# A helical minibinder against a bacterial adenylate cyclase

Target, a bacterial adenylate cyclase: MTYIDITKIELSHDRLEKLLEQRLGNLDNKKLVAEIDQRIWDLYGEEWCVLFTDLAGFSKQAKDYGIIHFLQTIKESEKMFSPIIEKYDGFVVKSEGDSLIVIFRSPKKAIKCVVEMQYTSQKYNVDRPDVDQIHLCTGMGWGKILRIPGKTVDVFGEEVNFAAKLGEDTAKSGEILITERLAQNFPEVEQIDIVEFGSINSGKQKVFKAIY

Starting binder, 67 residues: SQEERDKRLLDLLLELMEARKEFHRAKWAYSNPLTDDPKEIRENYERVIRSEEKKNRVEEQIEEVLQ

Backbone model:
Amino acid sequence: MTYIDITKIELSHDRLEKLLEQRLGNLDNKKLVAEIDQRIWDLYGEEWCVLFTDLAGFSKQAKDYGIIHFLQTIKESEKMFSPIIEKYDGFVVKSEGDSLIVIFRSPKKAIKCVVEMQYTSQKYNVDRPDVDQIHLCTGMGWGKILRIPGKTVDVFGEEVNFAAKLGEDTAKSGEILITERLAQNFPEVEQIDIVEFGSINSGKQKVFKAIY
Amino acid sequence: SQEERDKRLLDLLLELMEARKEFHRAKWAYSNPLTDDPKEIRENYERVIRSEEKKNRVEEQIEEVLQ
């Protein structure tokens, strides 16, 4: 005998899949597409702070120093960052070798988490040769995103895409880059400020940098 | 040789890492509600398909090396 919760049925990927199939079959009907989109947002839209991390130079170091160095770097970064993420109640959505996607209910906890991660990697690097250093790049966003429950959690949305651009493509080692939306709602955290740092999306989105 | 196997495995692991990242980016582009252009939507869907096929092929190659 199985326990079936009607509320779990409403959160299933089968429901989302049916909505997307209906949307795909009706792309020329703008009113229906808008109604389907609104329903998807009503069902799966949640407010989250999102953090993207990347390790600068990881692929080149792996190619230069081989598979054992590749595995060692992943292991050391995991050992370094996983306890910090847990401490600040982060949920790892994806781990892709040298990069993480983490979501937080609290922007304040997310900021404290990323600052501690940056300090920890910088302290780890002191007195280590360049080949063994871990160069953490980080980008963050805040807003309503689609959080898709299931066997593994997925996240989608414009704010997710902006945070990904900042963390994976834009931030340099030691930088914490912040989307315009997170900056507009930036939590008060002791000794942490933000400054304008340029733009992305062809100038349409301002970028901010945390000073920590 | 073991060195050749290790180098091939490393190349495949790096390739898998990039293929997974591309797959996520493709899914994000396809699921992004910012576009209503049917041509762009079809292109994004095809990108999801191609990136998933690439990811699966690399995974299969890794399994072959590990056997």

The binder's first helix runs from a largely nonpolar target patch (Ala62, Ile67, Phe70), across an acidic region (Asp54, Glu96, Asp98, Glu168, Asp169), to target Phe156. Its second helix touches target Leu27. Nothing here has been measured: all structures and effects on binding are computed predictions.

## The first helix and the adjoining loop

The variant with S31V and N32S ranks far better than the start. Val31 keeps the contact with target Phe156 and offers the ring a nonpolar surface, while Ser32 hydrogen-bonds to the backbone of target Gly157, where Asn32 had no lasting partner. Binder Arg20 also gains a salt bridge to target Glu96. Either mutation could be responsible, and both are carried forward.

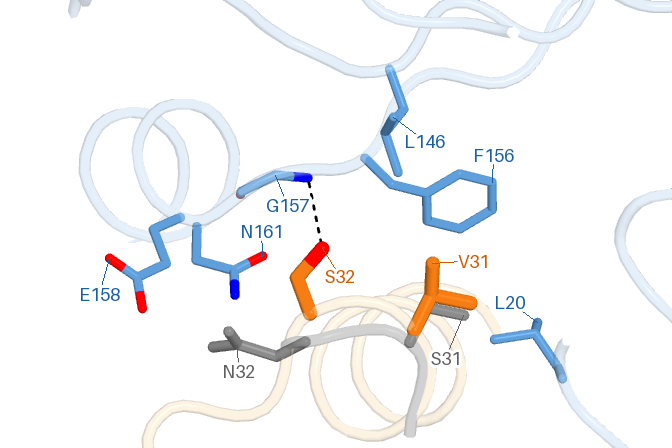
S31V and N32S near target Phe156 and Gly157, with old side chains gray, new ones orange and target residues blue. In every panel, a dashed line is a polar contact in that particular model; the description keeps to bonds found in a majority of the models.

With L14E and K21V, the predicted effect is strongly negative, and the binder cannot be placed reliably. Leu14 had rested against target Ser59, Ala62, Lys63 and Phe70, and Lys21 had paired with target Asp54 and Asp98. Burying a carboxylate and removing those salt bridges are both plausible costs.

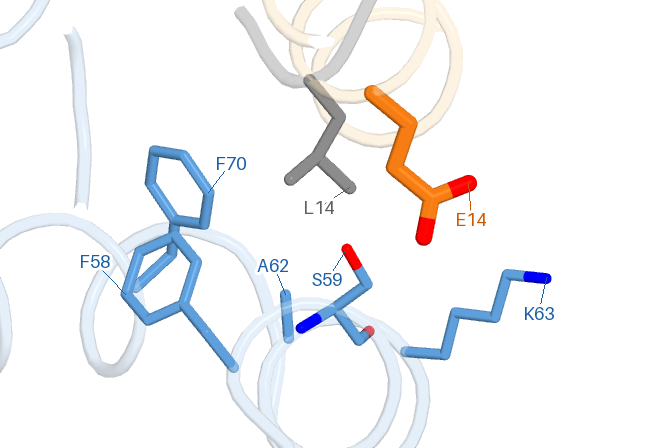
L14E beside target Ser59, Ala62, Lys63 and Phe70.

Combining L10F, K21Q and V31Y also ranks far worse and leaves the binding mode uncertain. The rings may be too bulky for the spaces Leu10 fills by target Ile67 and Val31 by target Phe156, and glutamine lacks the charge of Lys21.

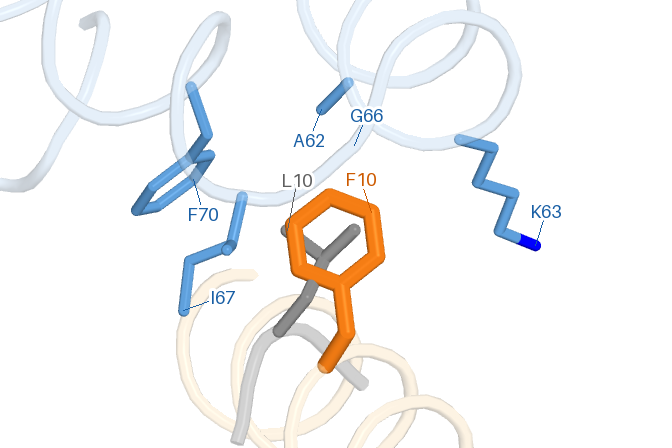
L10F beside target Ala62, Gly66, Ile67 and Phe70.

K21Y with K27E leaves the ranking essentially unchanged and is not retained. Tyr21 exchanges the lysine's partners for contact with target Glu168 and a hydrogen bond to target Asp169. Glu27 lies against target Phe156, without the former salt bridge to target Asp154. Neither lysine is therefore indispensable, perhaps because the new contacts compensate.

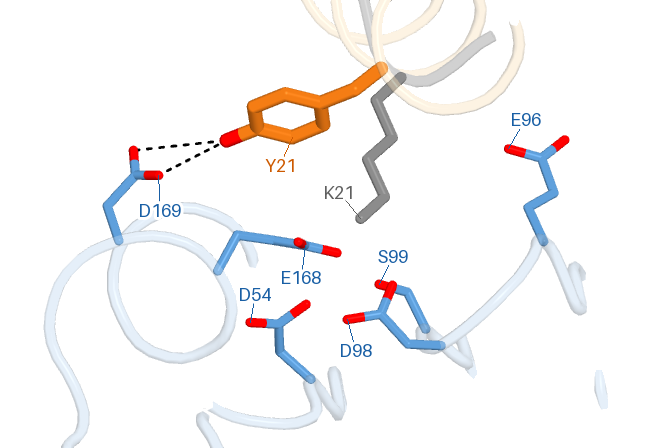
K21Y among target Asp54, Asp98, Glu168 and Asp169.

The modelled interface deteriorates sharply with M17R, R25L and L34F. Arg17 replaces a largely nonpolar contact with salt bridges to target Asp54 and Asp98, but binder Lys21 loses Asp98, which suggests competition. Leu25 gives up the arginine's links to target Glu168 and Asp169, and Phe34 moves from target Glu158 to Asp37 and Trp41.

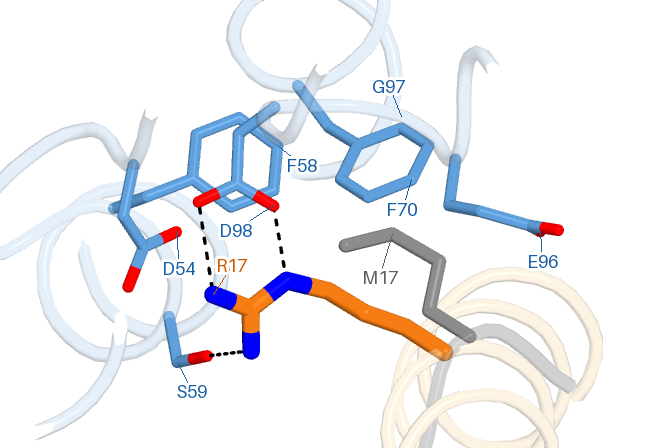
M17R near target Asp54, Phe58 and Asp98.

## The surfaces around target Phe156 and Ile67

K21Y, K27W and I41F together are predicted to weaken binding greatly. Tyr21 touches target Glu168, Trp27 trades the Asp154 salt bridge for target Leu20 and Phe156, and Phe41 extends from target Leu27 to Arg23 and Leu24. Meanwhile, binder Leu14, Met17 and Trp28 lose contacts. Since Tyr21 was tolerated alongside Glu27, the other two rings are the likelier cause, possibly by unseating the helix.

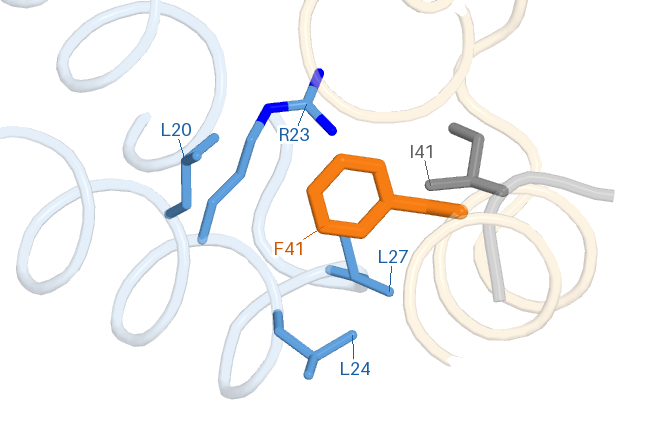
I41F beside target Arg23, Leu24 and Leu27.

Predicted affinity decreases steeply with D6K and V31M. Lys6 loses the contact Asp6 made with target Ile67, while Met31 reaches target Leu20 as well as Phe156. The longer, more flexible methionine may fit less well than valine, but its effect cannot be separated from the charge reversal.

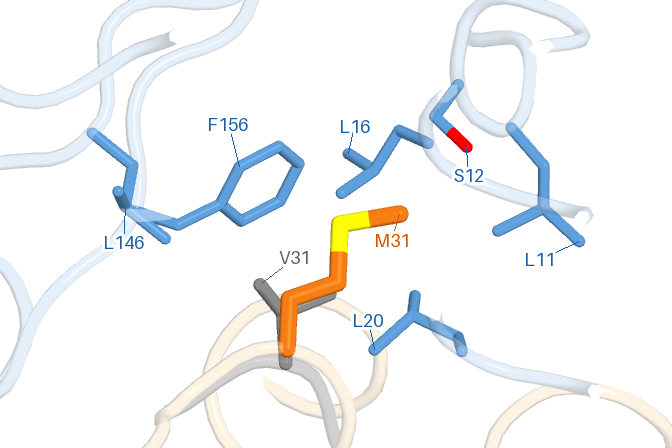
V31M near target Leu20, Leu146 and Phe156.

The L9I and K27F variant ranks far worse than the best design so far. Ile9 still meets target Ile67, but Phe27 abandons target Asp154 for Leu20 and Phe156. The binder shifts, with His24 and Trp28 gaining contacts while Leu10, Leu14 and Met17 lose some. As with Trp27, a ring here may favor one end of the helix at the other's expense.

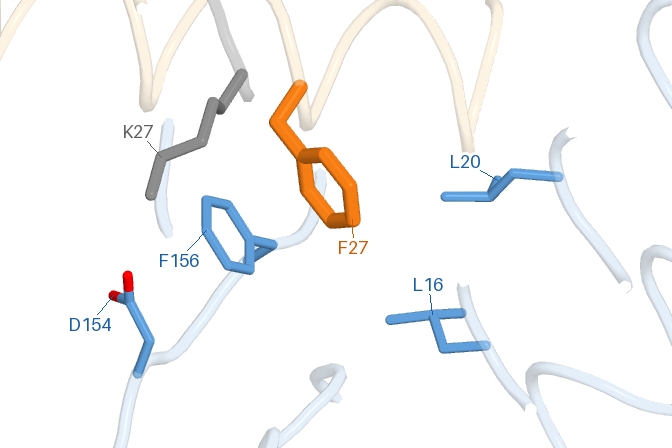
K27F near target Leu20, Asp154 and Phe156.

L9A with L10V has a large negative predicted effect. Ala9 only grazes target Ile67, and Val10 no longer reaches target Phe70, although binder Leu14 picks up target Phe58. The shorter side chains probably leave this hydrophobic patch underfilled.

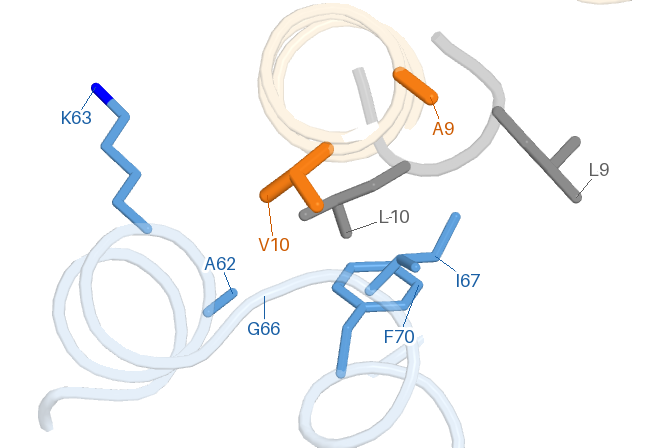
L9A and L10V facing target Ala62, Ile67 and Phe70.

## The acidic region and its flanks

With L13V and K21E, the modelled interface deteriorates greatly. Val13 preserves the contact with target Phe70, whereas Glu21 loses the lysine's salt bridges and sits near the like charge of target Glu168. Binder Leu14 and Met17 also lose contacts. Repulsion is a likely contributor.

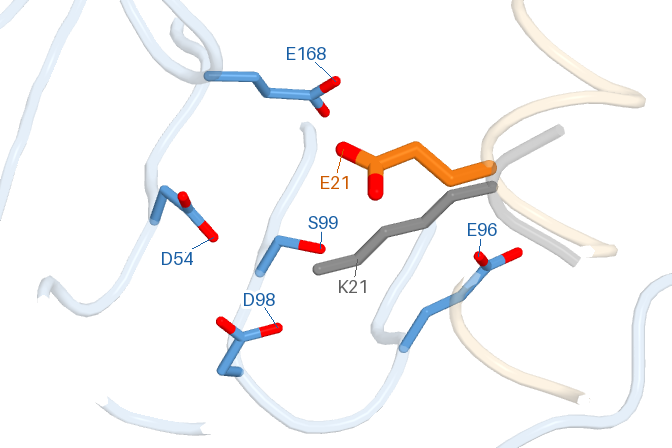
K21E among target Asp54, Asp98 and Glu168.

R25K and P33E are predicted to weaken binding substantially. Arg25 bridged target Glu168 and Asp169, but Lys25 hardly reaches Glu168, and binder Lys21 loses its hydrogen bond to target Ser99. Glu33 gives up proline's marginal contact with target Arg23. Arginine's reach and broad charged group may matter, as may proline's restraint of the loop.

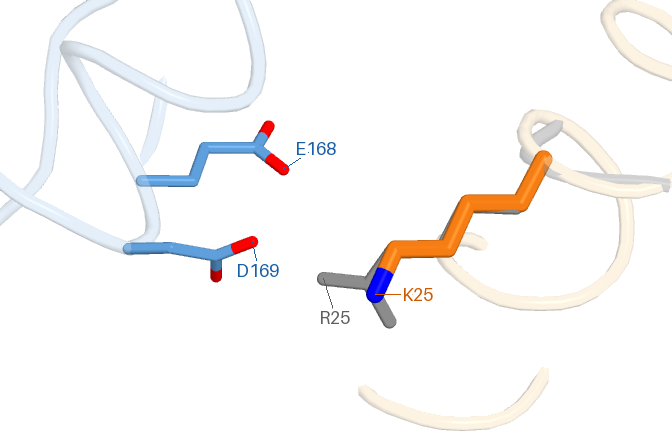
R25K near target Glu168 and Asp169.

For K27R with S32F, the predicted effect is neutral, and the pair is not kept. Arg27 retains target Asp154, adds a salt bridge to target Glu17 and touches Phe156. Phe32 meets target Trp41 and Gly157 but cannot supply serine's hydrogen bond, so gains and losses may cancel.

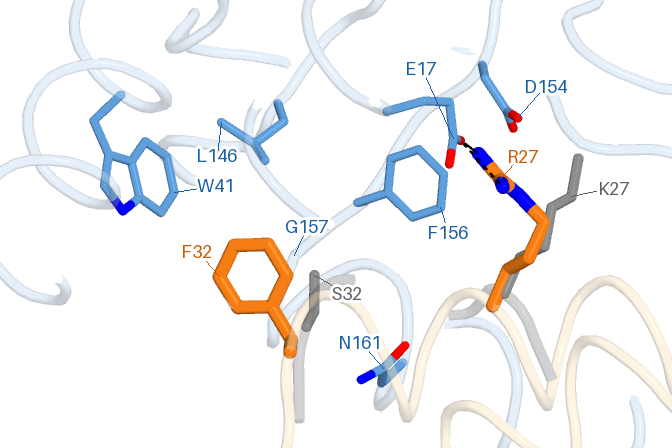
K27R and S32F near target Glu17, Trp41, Asp154 and Gly157.

The combination of L14V, R20M and V31I ranks worse. Val14 loses target Ser59 and Ala62, and Met20 touches target Glu96 without the salt bridge. Ile31 adds target Leu20 to its Phe156 contact, which apparently does not offset the losses.

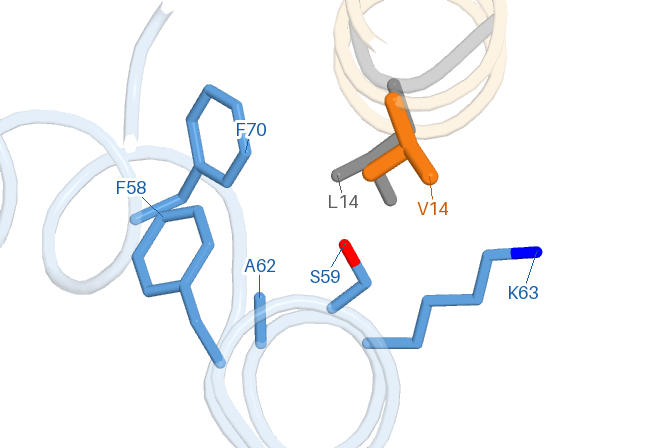
L14V facing target Ser59, Ala62, Lys63 and Phe70.

Predicted affinity decreases sharply with L10E and L34F, and no dependable complex emerges. Glu10 would put a charge where leucine covered target Ala62, Gly66, Ile67 and Phe70. Phe34, replacing the leucine beside target Glu158, may share the blame, as it also appeared in an earlier poor variant.

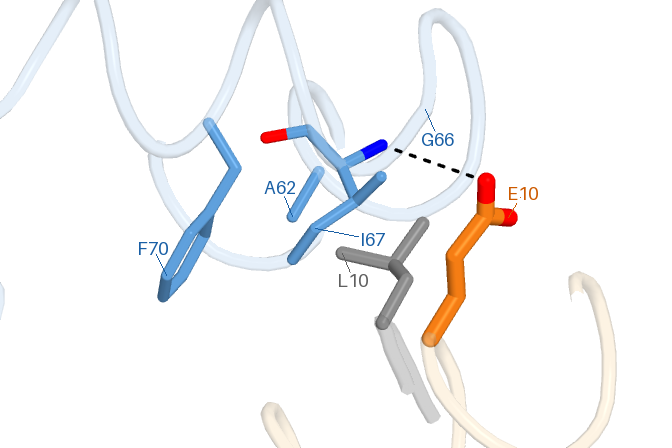
L10E beside target Ala62, Gly66, Ile67 and Phe70.

## The target's Leu20 helix and the central interface

K27R together with Y30W is predicted to strengthen binding. Arg27 again pairs with target Glu17 as well as Asp154. Tyr30 had touched target Leu20 and hydrogen-bonded to its backbone; Trp30 covers target Leu20 and Leu24, with a backbone hydrogen bond to target Arg23. Binder Trp28 and Pro38 also gain contacts. The larger ring plausibly suits these leucines, though neither mutation is tested alone. Both join the best design so far.

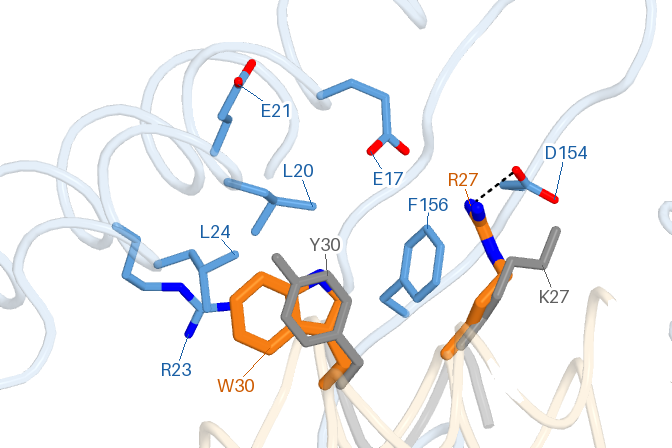
K27R and Y30W near target Glu17, Leu20, Arg23, Leu24 and Asp154.

With M17I, H24R and W28I, the modelled interface improves, and all three are carried forward. Ile17 keeps target Phe70 and trades Phe58 and Asp98 for Gly97. Arg24 turns histidine's hydrogen bond with target Glu96 into salt bridges to Glu96 and Glu168. It also reaches target Ile101, previously covered by Trp28, while the smaller Ile28 touches only target Phe156 and Asn161. Binder Arg20 loses Glu96 and Arg25 loses Asp169, but Val31 gains a backbone hydrogen bond to target Arg23. Removing the tryptophan may make room for the arginine, so the mutations could act together.

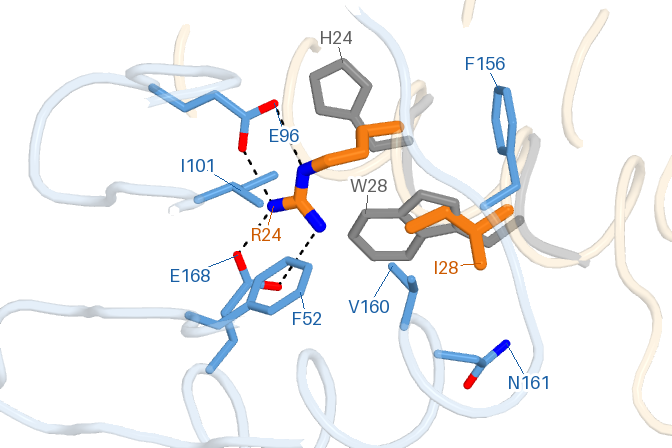
H24R and W28I near target Glu96, Ile101, Phe156, Asn161 and Glu168.

K21H with P38Y has a negative predicted effect. His21 touches target Glu168 but loses the lysine's links to target Asp54, Asp98 and Ser99, and Tyr38 meets the same target Leu27 and Asp28 as proline. Binder Arg25 regains target Asp169 but approaches the like charge of target Lys165, and Val31 loses its bond to target Arg23. The lost polar contacts may outweigh the gains.

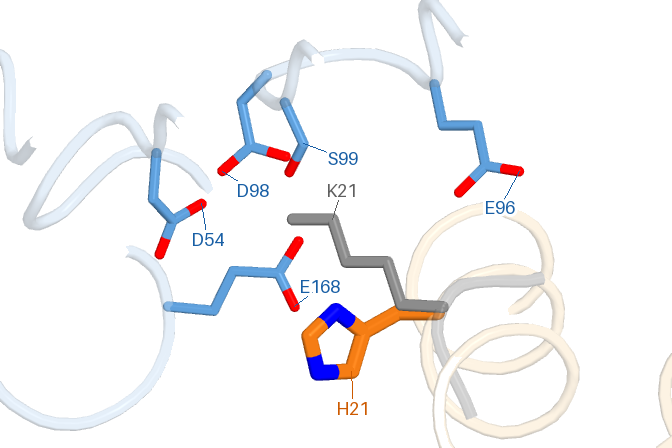
K21H among target Asp54, Asp98, Ser99 and Glu168.

The I28L and V31S variant ranks far worse. Both residues still touch target Phe156, with Leu28 exchanging target Asn161 for Val160. Binder positions 30 and 31 lose their backbone hydrogen bonds to target Arg23, and Arg27 loses target Glu17. Compact, β-branched side chains may hold this end of the helix in position.

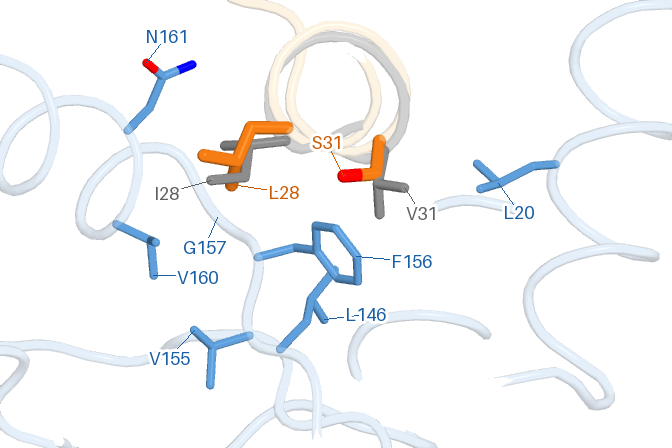
I28L and V31S near target Phe156, Val160 and Asn161.

## What the predictions favor

The best design overall carries M17I, H24R, K27R, W28I, Y30W, S31V and N32S. It ranks far better than the start, and its interface is predicted with confidence.

Final binder: SQEERDKRLLDLLLELIEARKEFRRARIAWVSPLTDDPKEIRENYERVIRSEEKKNRVEEQIEEVLQ

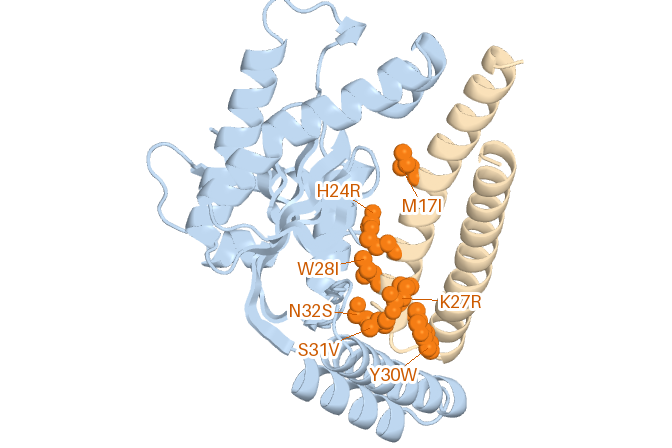
The final complex, with the target pale blue, the binder pale orange and side chains that differ from the start as orange spheres.

Because every variant combines mutations, preferences at single positions are inferences. Against target Ala62, Ile67 and Phe70, the predictions favor leucines at binder positions 9, 10, 13 and 14, followed by a nonpolar residue such as isoleucine at 17. Variants that shorten these leucines or introduce charge here rank worse.

The acidic region favors long, positive binder side chains: Lys21 for target Asp54 and Asp98, Arg24 for Glu96 and Glu168, Arg25 for Glu168, and Arg27 for Glu17 and Asp154. Charge is not an absolute requirement, since Tyr21 with Glu27 is tolerated in an earlier background.

Near target Phe156, the favored binder residues are Ile28 (accompanied by Arg24) and Val31, with Ser32 bonding to the backbone of target Gly157 and Trp30 covering target Leu20 and Leu24. The predictions argue against glutamate at binder positions 10, 14 and 21, aromatic rings at 27 and 34, and side chains larger or more polar than valine at 31.